The target is a barstar (barnase inhibitor) domain-containing protein from Erysipelotrichaceae.

Target sequence: MKRMIELDPEKIRDKTSMSEYMTQTFFPDQRITNLDALRDSLSELEDDTAIVLTPAAVHAICQNPYAYKVLMVLGKSAEENPHLRIQFRNE

Starting nanobody, numbered sequentially along the chain: EVQLLESGGGLVQPGGSLRLSCAASGRISNTPMMAWFRQAPGKERELVSEIKVFNLKNYADSVKGRFTISRDNSKNTLYLQMNSLKPEDTAVYYCNALILIDGQIIQYWGQGTLVTVSS

Structure prediction before any mutation:
Amino acid sequence: MKRMIELDPEKIRDKTSMSEYMTQTFFPDQRITNLDALRDSLSELEDDTAIVLTPAAVHAICQNPYAYKVLMVLGKSAEENPHLRIQFRNE
Amino acid sequence: EVQLLESGGGLVQPGGSLRLSCAASGRISNTPMMAWFRQAPGKERELVSEIKVFNLKNYADSVKGRFTISRDNSKNTLYLQMNSLKPEDTAVYYCNALILIDGQIIQYWGQGTLVTVSS
Repeated sequence: MKRMIELDPEKIRDKTSMSEYMTQTFFPDQRITNLDALRDSLSELEDDTAIVLTPAAVHAICQNPYAYKVLMVLGKSAEENPHLRIQFRNE
Repeated sequence: EVQLLESGGGLVQPGGSLRLSCAASGRISNTPMMAWFRQAPGKERELVSEIKVFNLKNYADSVKGRFTISRDNSKNTLYLQMNSLKPEDTAVYYCNALILIDGQIIQYWGQGTLVTVSS
């Protein structure tokens, strides 16, 4: 596994935070401006990457509509790109 | 409008089993969480089990190893398989869901189904 990144639920609660977070964390040479751009960039990711979720992070994400949409994009991208996976960490 | 309808409750002897179902009606595209709660007479409602995104499951300590939560997304139905039932499992069991609708997450409750475990 080349990268393991623990997802910060506070960084994906809105479009501006998500855009900054995803650019800085995954795509420093790009500007991720919306969920469609995020999905496109994730589909082209070639470095093996695991997005790590804790139970607390999942709980927080499930309470925020935008964060939940971000999580769904990540989940669908992981199904479609073998270099990307979602990994759950025990409490 | 979304409605949750529980079924499968009844009277059963200690050590017996029941399977609860919760059918969701209406247009449901995304459910961040579905759960079973129960309320025994004179007690506060308590979480029994929940299932979240990516099939993440959680159980109250009192039911671990005996109850199994599951859902069928194609039927929008939540299940609770209850094995090795004890008199202390007697309660009204409620279905609960968080549902994404029109950019909002809205909580829904069913009307409940009674489970009685008695010798």

The structures and outcomes described here are predictions from a structural model and have not been verified by measurement.

Variant P32K has far lower predicted affinity for the target than the starting nanobody. The binder's P32, in CDR1, rests against the target's C62 and Y68, and with lysine in its place the model finds no reliable binding arrangement. A compact, nonpolar ring has given way to a long, charged chain, which probably fits this spot poorly and may also loosen the loop. The starting sequence remains the working design.

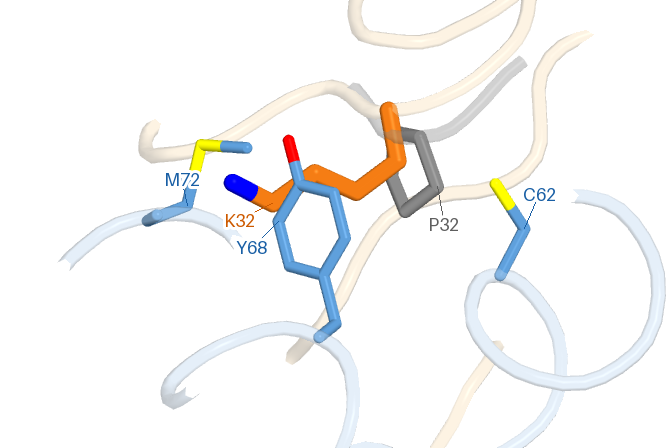
P32K laid onto the earlier design's pose near the target's C62, Y68 and M72, with the old side chain gray, the new one orange and target residues blue. Each close-up shows one of several predicted models, with close polar atoms joined by dashes; the text follows the consensus of the predictions, so the two can differ.

With the swap K52L, predicted affinity rises sharply. Lysine at this CDR2 position touches only the target's V58, whereas leucine lies across V58, H59 and C62, along one face of a helix. Nearby, the binder's E50 gains a hydrogen bond to the target's H59, while its F54 reaches M72 and its L56 reaches P55. Replacing a charge with a hydrophobic side chain seems to let the whole loop settle onto the target. K52L enters the working design.

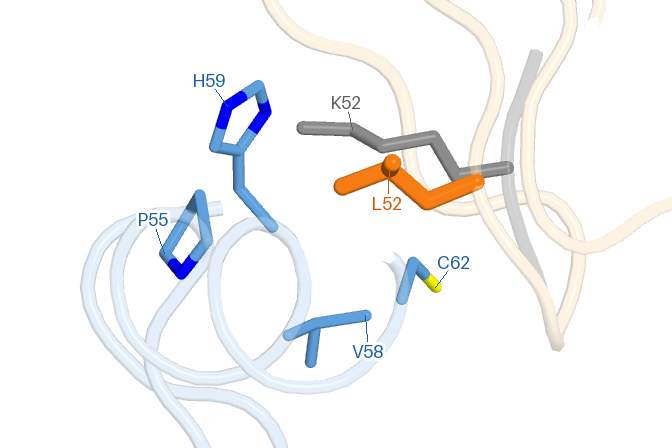
K52L beside the target's P55, V58, H59 and C62.

The modelled interface after V53F is much less stable. Valine, in CDR2, sits against the target's C62, Y68 and M72. Phenylalanine keeps the first two and adds V58 and L71, but gives up M72. Its neighbors suffer too: the binder's L52 loses C62, F54 loses M72 and L56 loses P55. The ring probably makes room for itself by displacing the loop, so valine stays.

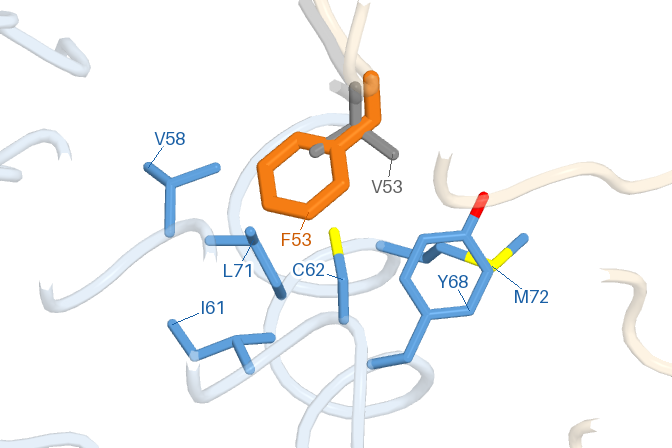
V53F among the target's V58, I61, C62, Y68, L71 and M72.

The model says L52A weakens the interface. Where leucine covers the target's V58, H59 and C62, alanine only grazes V58. The binder's M33 and L98 pick up H59 and C62 respectively, but V53 comes away from C62 and L56 from P55. Removing the charge is evidently not the whole benefit of K52L, and the position appears to need enough bulk to cover the helix. Leucine is retained.

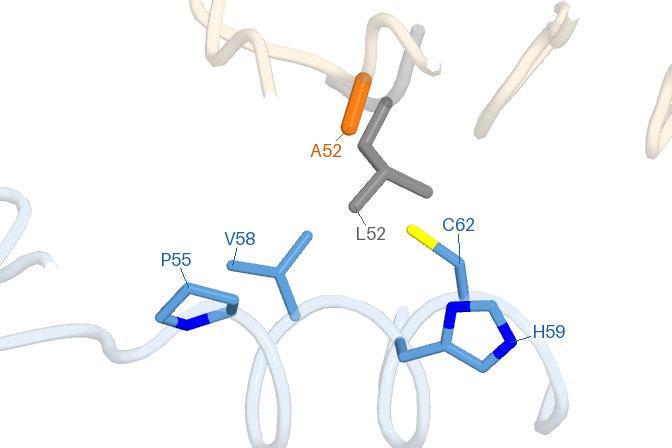
L52A with the target's P55, V58, H59 and C62.

Variant L52I falls far below the working design in predicted affinity. Isoleucine holds the target's V58 but misses H59 and C62. The binder's V53 trades C62 for L71, and L56 loses both P55 and V58. The two isomers have the same volume, but isoleucine branches right beside the backbone and leucine one carbon farther out. Shape therefore seems to matter here as well as hydrophobicity, and the swap is dropped.

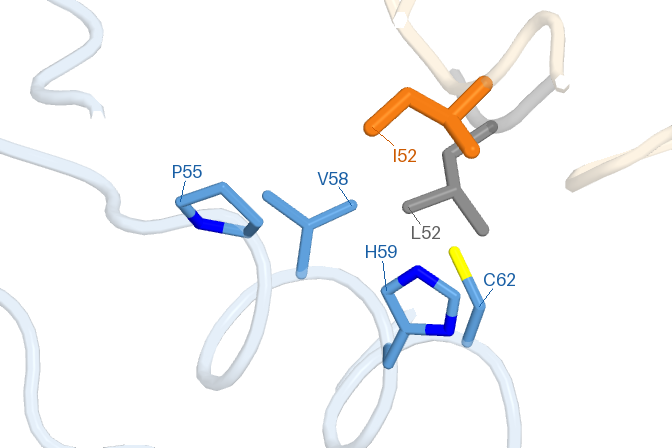
L52I against the target's P55, V58, H59 and C62.

For L100F, predicted affinity goes up. In the working design, this CDR3 leucine touches only the target's Y68, while phenylalanine extends over P65, Y68 and K69. A flat aromatic ring is well suited to lie against proline, tyrosine and the hydrocarbon stretch of a lysine, which may explain why the variant gains even though the binder's L56 loses P55. L100F joins K52L in the working design.

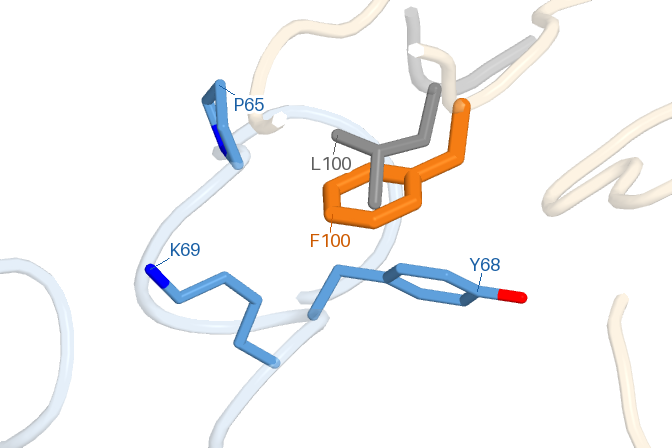
L100F next to the target's P65, Y68 and K69.

After E50N+F54M, the interface is predicted to be far less stable. Before these CDR2 swaps, E50 lies against the target's H59 and hydrogen-bonds to it, and F54 rests on L71 and F88. Afterward, no trustworthy complex emerges. Asparagine is shorter than glutamate and uncharged, and methionine lacks the broad, rigid face of phenylalanine. Either could be responsible, and neither is kept.

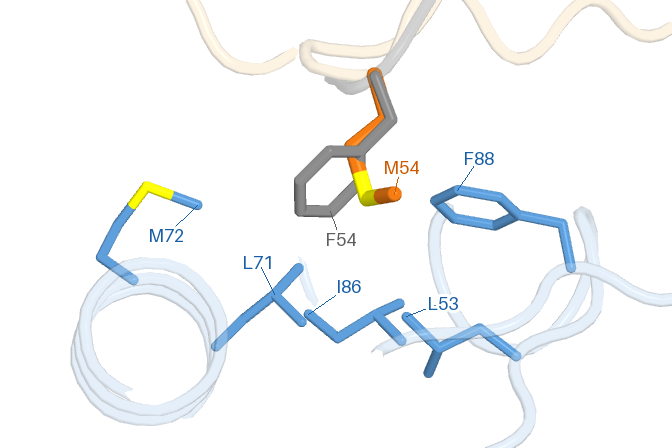
F54M laid onto the earlier design's pose, with the target's L53, L71, M72, I86 and F88.

According to the model, L52I+I105L greatly weakens the interface. Isoleucine at 52 again touches the target's V58 without reaching H59 or C62. In CDR3, leucine at 105 keeps the contacts isoleucine makes with N64 and P65, and adds Q63. Since L52I is heavily penalized on its own, it is the likely cause, and the pair says little about I105L. The working design is unchanged.

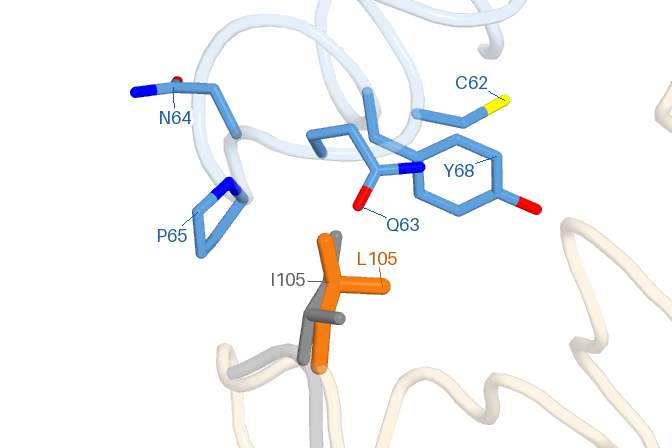
I105L beside the target's C62, Q63, N64, P65 and Y68.

Variant L56T+L98F has much lower predicted affinity than the working design. Leucine at 56, in CDR2, spans the target's V58 and F88, but threonine retains only F88. At 98, in CDR3, leucine brushes C62 and Q63, and the larger phenylalanine merely brushes C62. Other binder residues shift: L52 loses H59 and C62, I105 exchanges N64 for C62, M33 meets H59 and V53 meets L71. A hydroxyl on a nonpolar patch or crowding by the new ring could each unseat the loops, and both swaps are set aside.

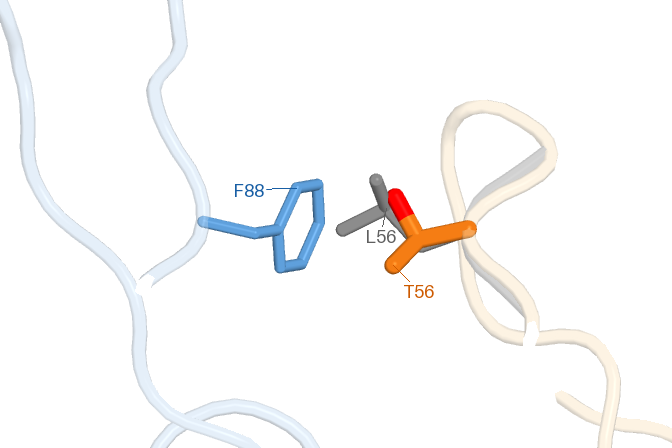
L56T near the target's F88, with the old binder laid onto the new pose.

With L56V+I105L, predicted affinity moves up. Valine at 56 keeps the target's V58 and F88 and also reaches P55, while leucine at 105 again adds Q63 to N64 and P65. Valine is close to threonine in shape but wholly nonpolar, which may suit the hydrophobic surface it faces. Both positions broaden their contact, and neither swap is tested alone, so the credit belongs to the pair. Both pass into the working design.

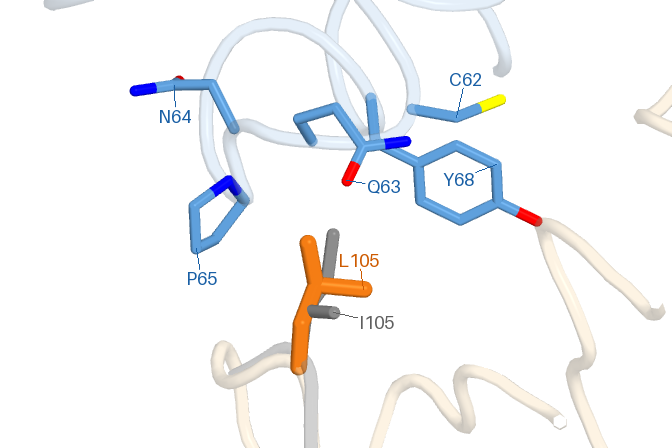
I105L with the target's C62, Q63, N64, P65 and Y68.

The computed interface after F100W is much less stable. Tryptophan touches the same target residues as phenylalanine, P65, Y68 and K69, so the local contacts do not explain the result. Elsewhere, the binder's F54 loses G75 and L105 loses Q63. The larger ring system may nudge the nanobody out of position without finding any new partner. Phenylalanine stays.

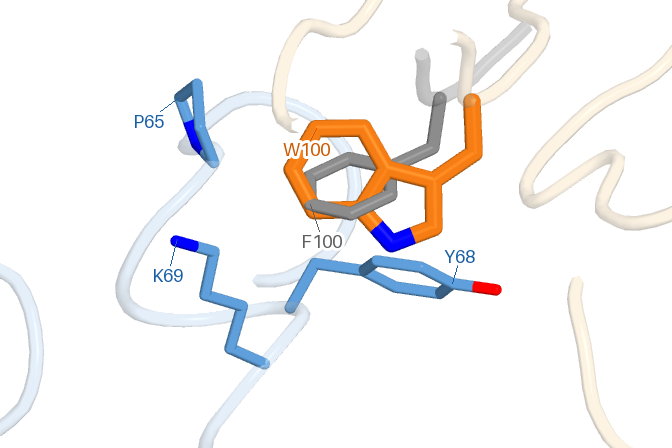
F100W against the target's P65, Y68 and K69.

The model says L105E makes for a weaker interface. Leucine covers the target's Q63, N64 and P65, whereas glutamate only skims Q63. The binder's F100 shifts toward C62, Q63 and N64 and leaves K69, and N30 in CDR1 loses both its hydrogen bond and its packing with the target's Y68. Although glutamine and asparagine are polar, this stretch seems to be served better by a nonpolar cover than by a charge that prefers water. The swap is not adopted.

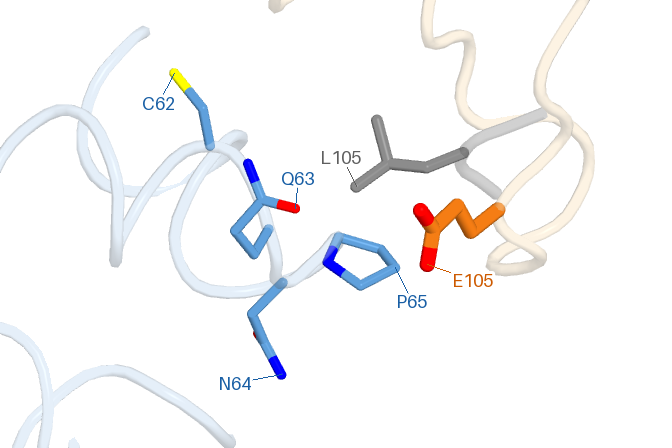
L105E near the target's C62, Q63, N64 and P65.

Variant E50S is far behind the working design in predicted affinity. Glutamate hydrogen-bonds to the target's H59, and with serine the model cannot place the binder with confidence. Serine can form hydrogen bonds too, but it is neutral and probably too short to bridge the gap. This single swap points to the importance of E50, and suggests that E50N could have been enough to undermine the earlier pair with F54M. Glutamate is kept.

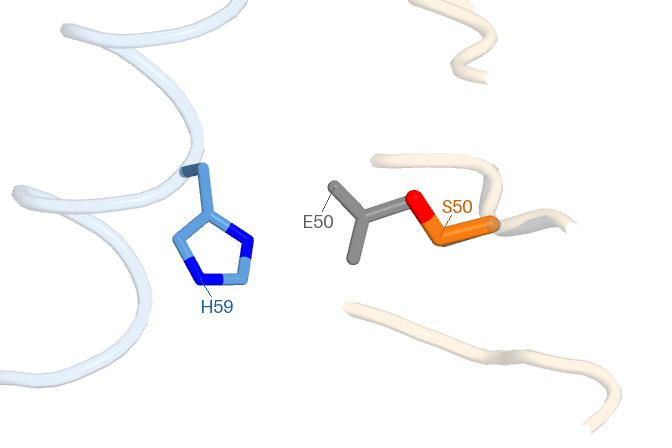
E50S laid onto the earlier design's pose, facing the target's H59.

With L98T, predicted affinity goes down. Leucine has only glancing contact with the target's C62 and Q63, and threonine has no consistent contact at all. The wider changes resemble those of L105E: the binder's F100 gains N64 and loses K69, and N30 gives up its hydrogen bond and packing with Y68. L98 may therefore matter mainly as a support for the surrounding loops, and it remains in place.

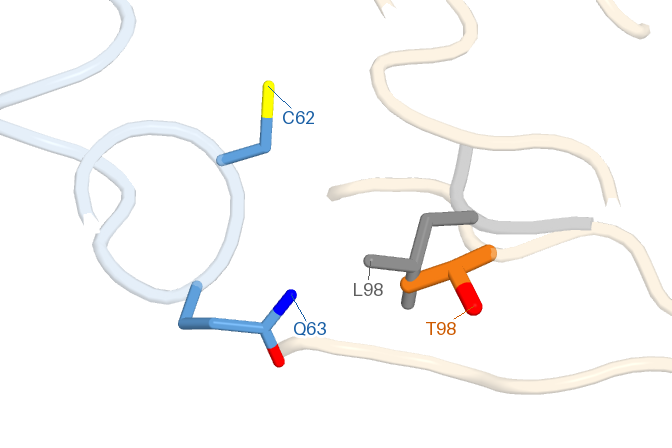
L98T beside the target's C62 and Q63.

The interface after P32I+F100Y is expected to be far less stable. In the working design, P32 sits on the target's C62 and Y68, and F100 on P65, Y68 and K69. The variant yields no dependable pose. Isoleucine removes proline's restraint on the backbone, while tyrosine adds a hydroxyl that needs room and a partner. The similar result with P32K casts suspicion on the loss of proline, but the two effects cannot be separated. Neither swap is carried forward.

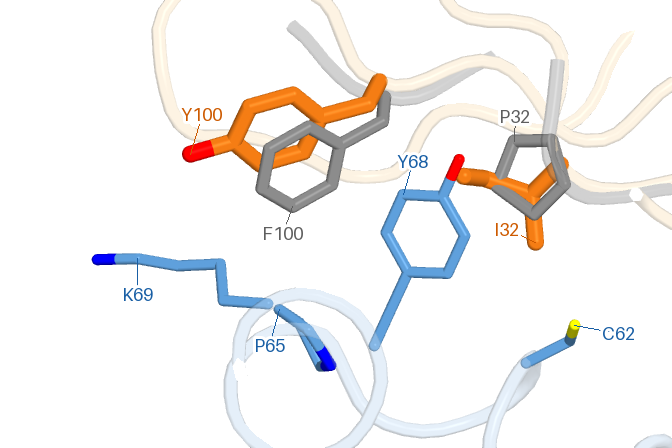
P32I+F100Y laid onto the earlier design's pose, with the target's C62, P65, Y68 and K69.

In the model, V53T+F54L severely weakens the interface. The binder's V53 lies against the target's Y68 and M72, and F54 against L71, M72, G75 and F88. With both replaced, the predicted binding arrangement becomes uncertain. Threonine brings a hydroxyl to a largely hydrophobic surface, and leucine offers less area than the aromatic ring. Either or both may be costly, and the working design stands.

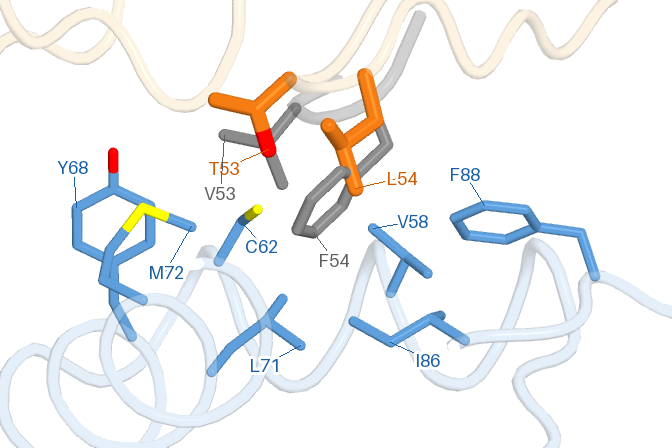
V53T+F54L laid onto the earlier design's pose, among the target's V58, C62, Y68, L71, M72, I86 and F88.

Variant V56N has far lower predicted affinity than the working design. Valine touches the target's P55, V58 and F88, but asparagine holds only F88. The binder rearranges around it: L52 gains P55 and loses C62, V53 gains V58 and loses Y68, F54 meets the target's L53, and L105 leaves Q63. Threonine at 56 also kept only F88, which supports the inference that this patch accommodates polar groups poorly. Valine is retained.

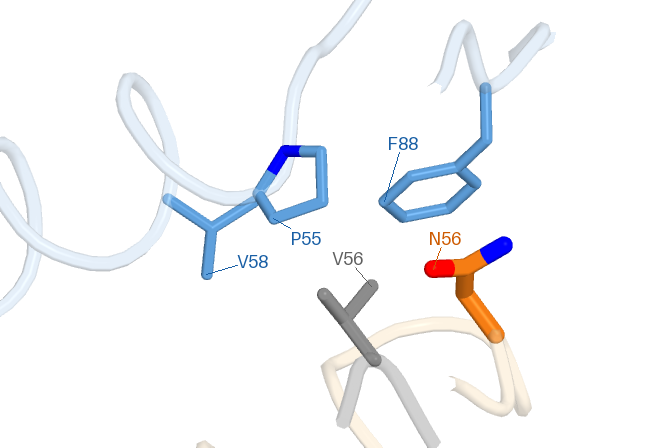
V56N with the target's P55, V58 and F88.

The best design overall carries K52L+L56V+L100F+I105L. It is predicted to bind far better than the starting nanobody, and its interface is modelled with confidence.

Final sequence: EVQLLESGGGLVQPGGSLRLSCAASGRISNTPMMAWFRQAPGKERELVSEILVFNVKNYADSVKGRFTISRDNSKNTLYLQMNSLKPEDTAVYYCNALIFIDGQLIQYWGQGTLVTVSS

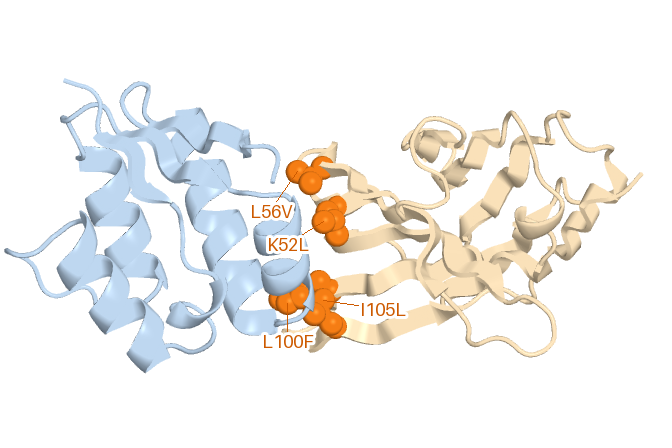
The whole final complex, with the target pale blue, the binder pale orange and the side chains that differ from the start shown as orange spheres.

The predictions favor a binder that covers this mostly helical site with closely fitted nonpolar side chains. In CDR2, that means leucine at 52 across the target's V58, H59 and C62, a compact valine at 53 against Y68 and M72, and a small hydrophobic residue such as valine at 56 over P55, V58 and F88. Phenylalanine at 54 lies on L71, M72, G75 and F88 and is worth keeping, though its replacements are tested only in pairs. Glutamate at 50 supplies a polar anchor to the target's H59.

In CDR1, the predictions favor proline at 32 against the target's C62 and Y68, with N30 hydrogen-bonding to the same tyrosine. In CDR3, they favor phenylalanine at 100 over P65, Y68 and K69, a nonpolar residue such as leucine at 105 along Q63, N64 and P65, and leucine at 98 despite its slight contact.

They disfavor lysine at 32 or 52, glutamate at 105, polar groups at 56 and shorter, neutral residues at 50. Hydrophobicity alone is not enough, since alanine and isoleucine at 52, phenylalanine at 53 and tryptophan at 100 all lower predicted affinity. The preferred side chain is one that fills its own place while leaving its neighbors seated on the target.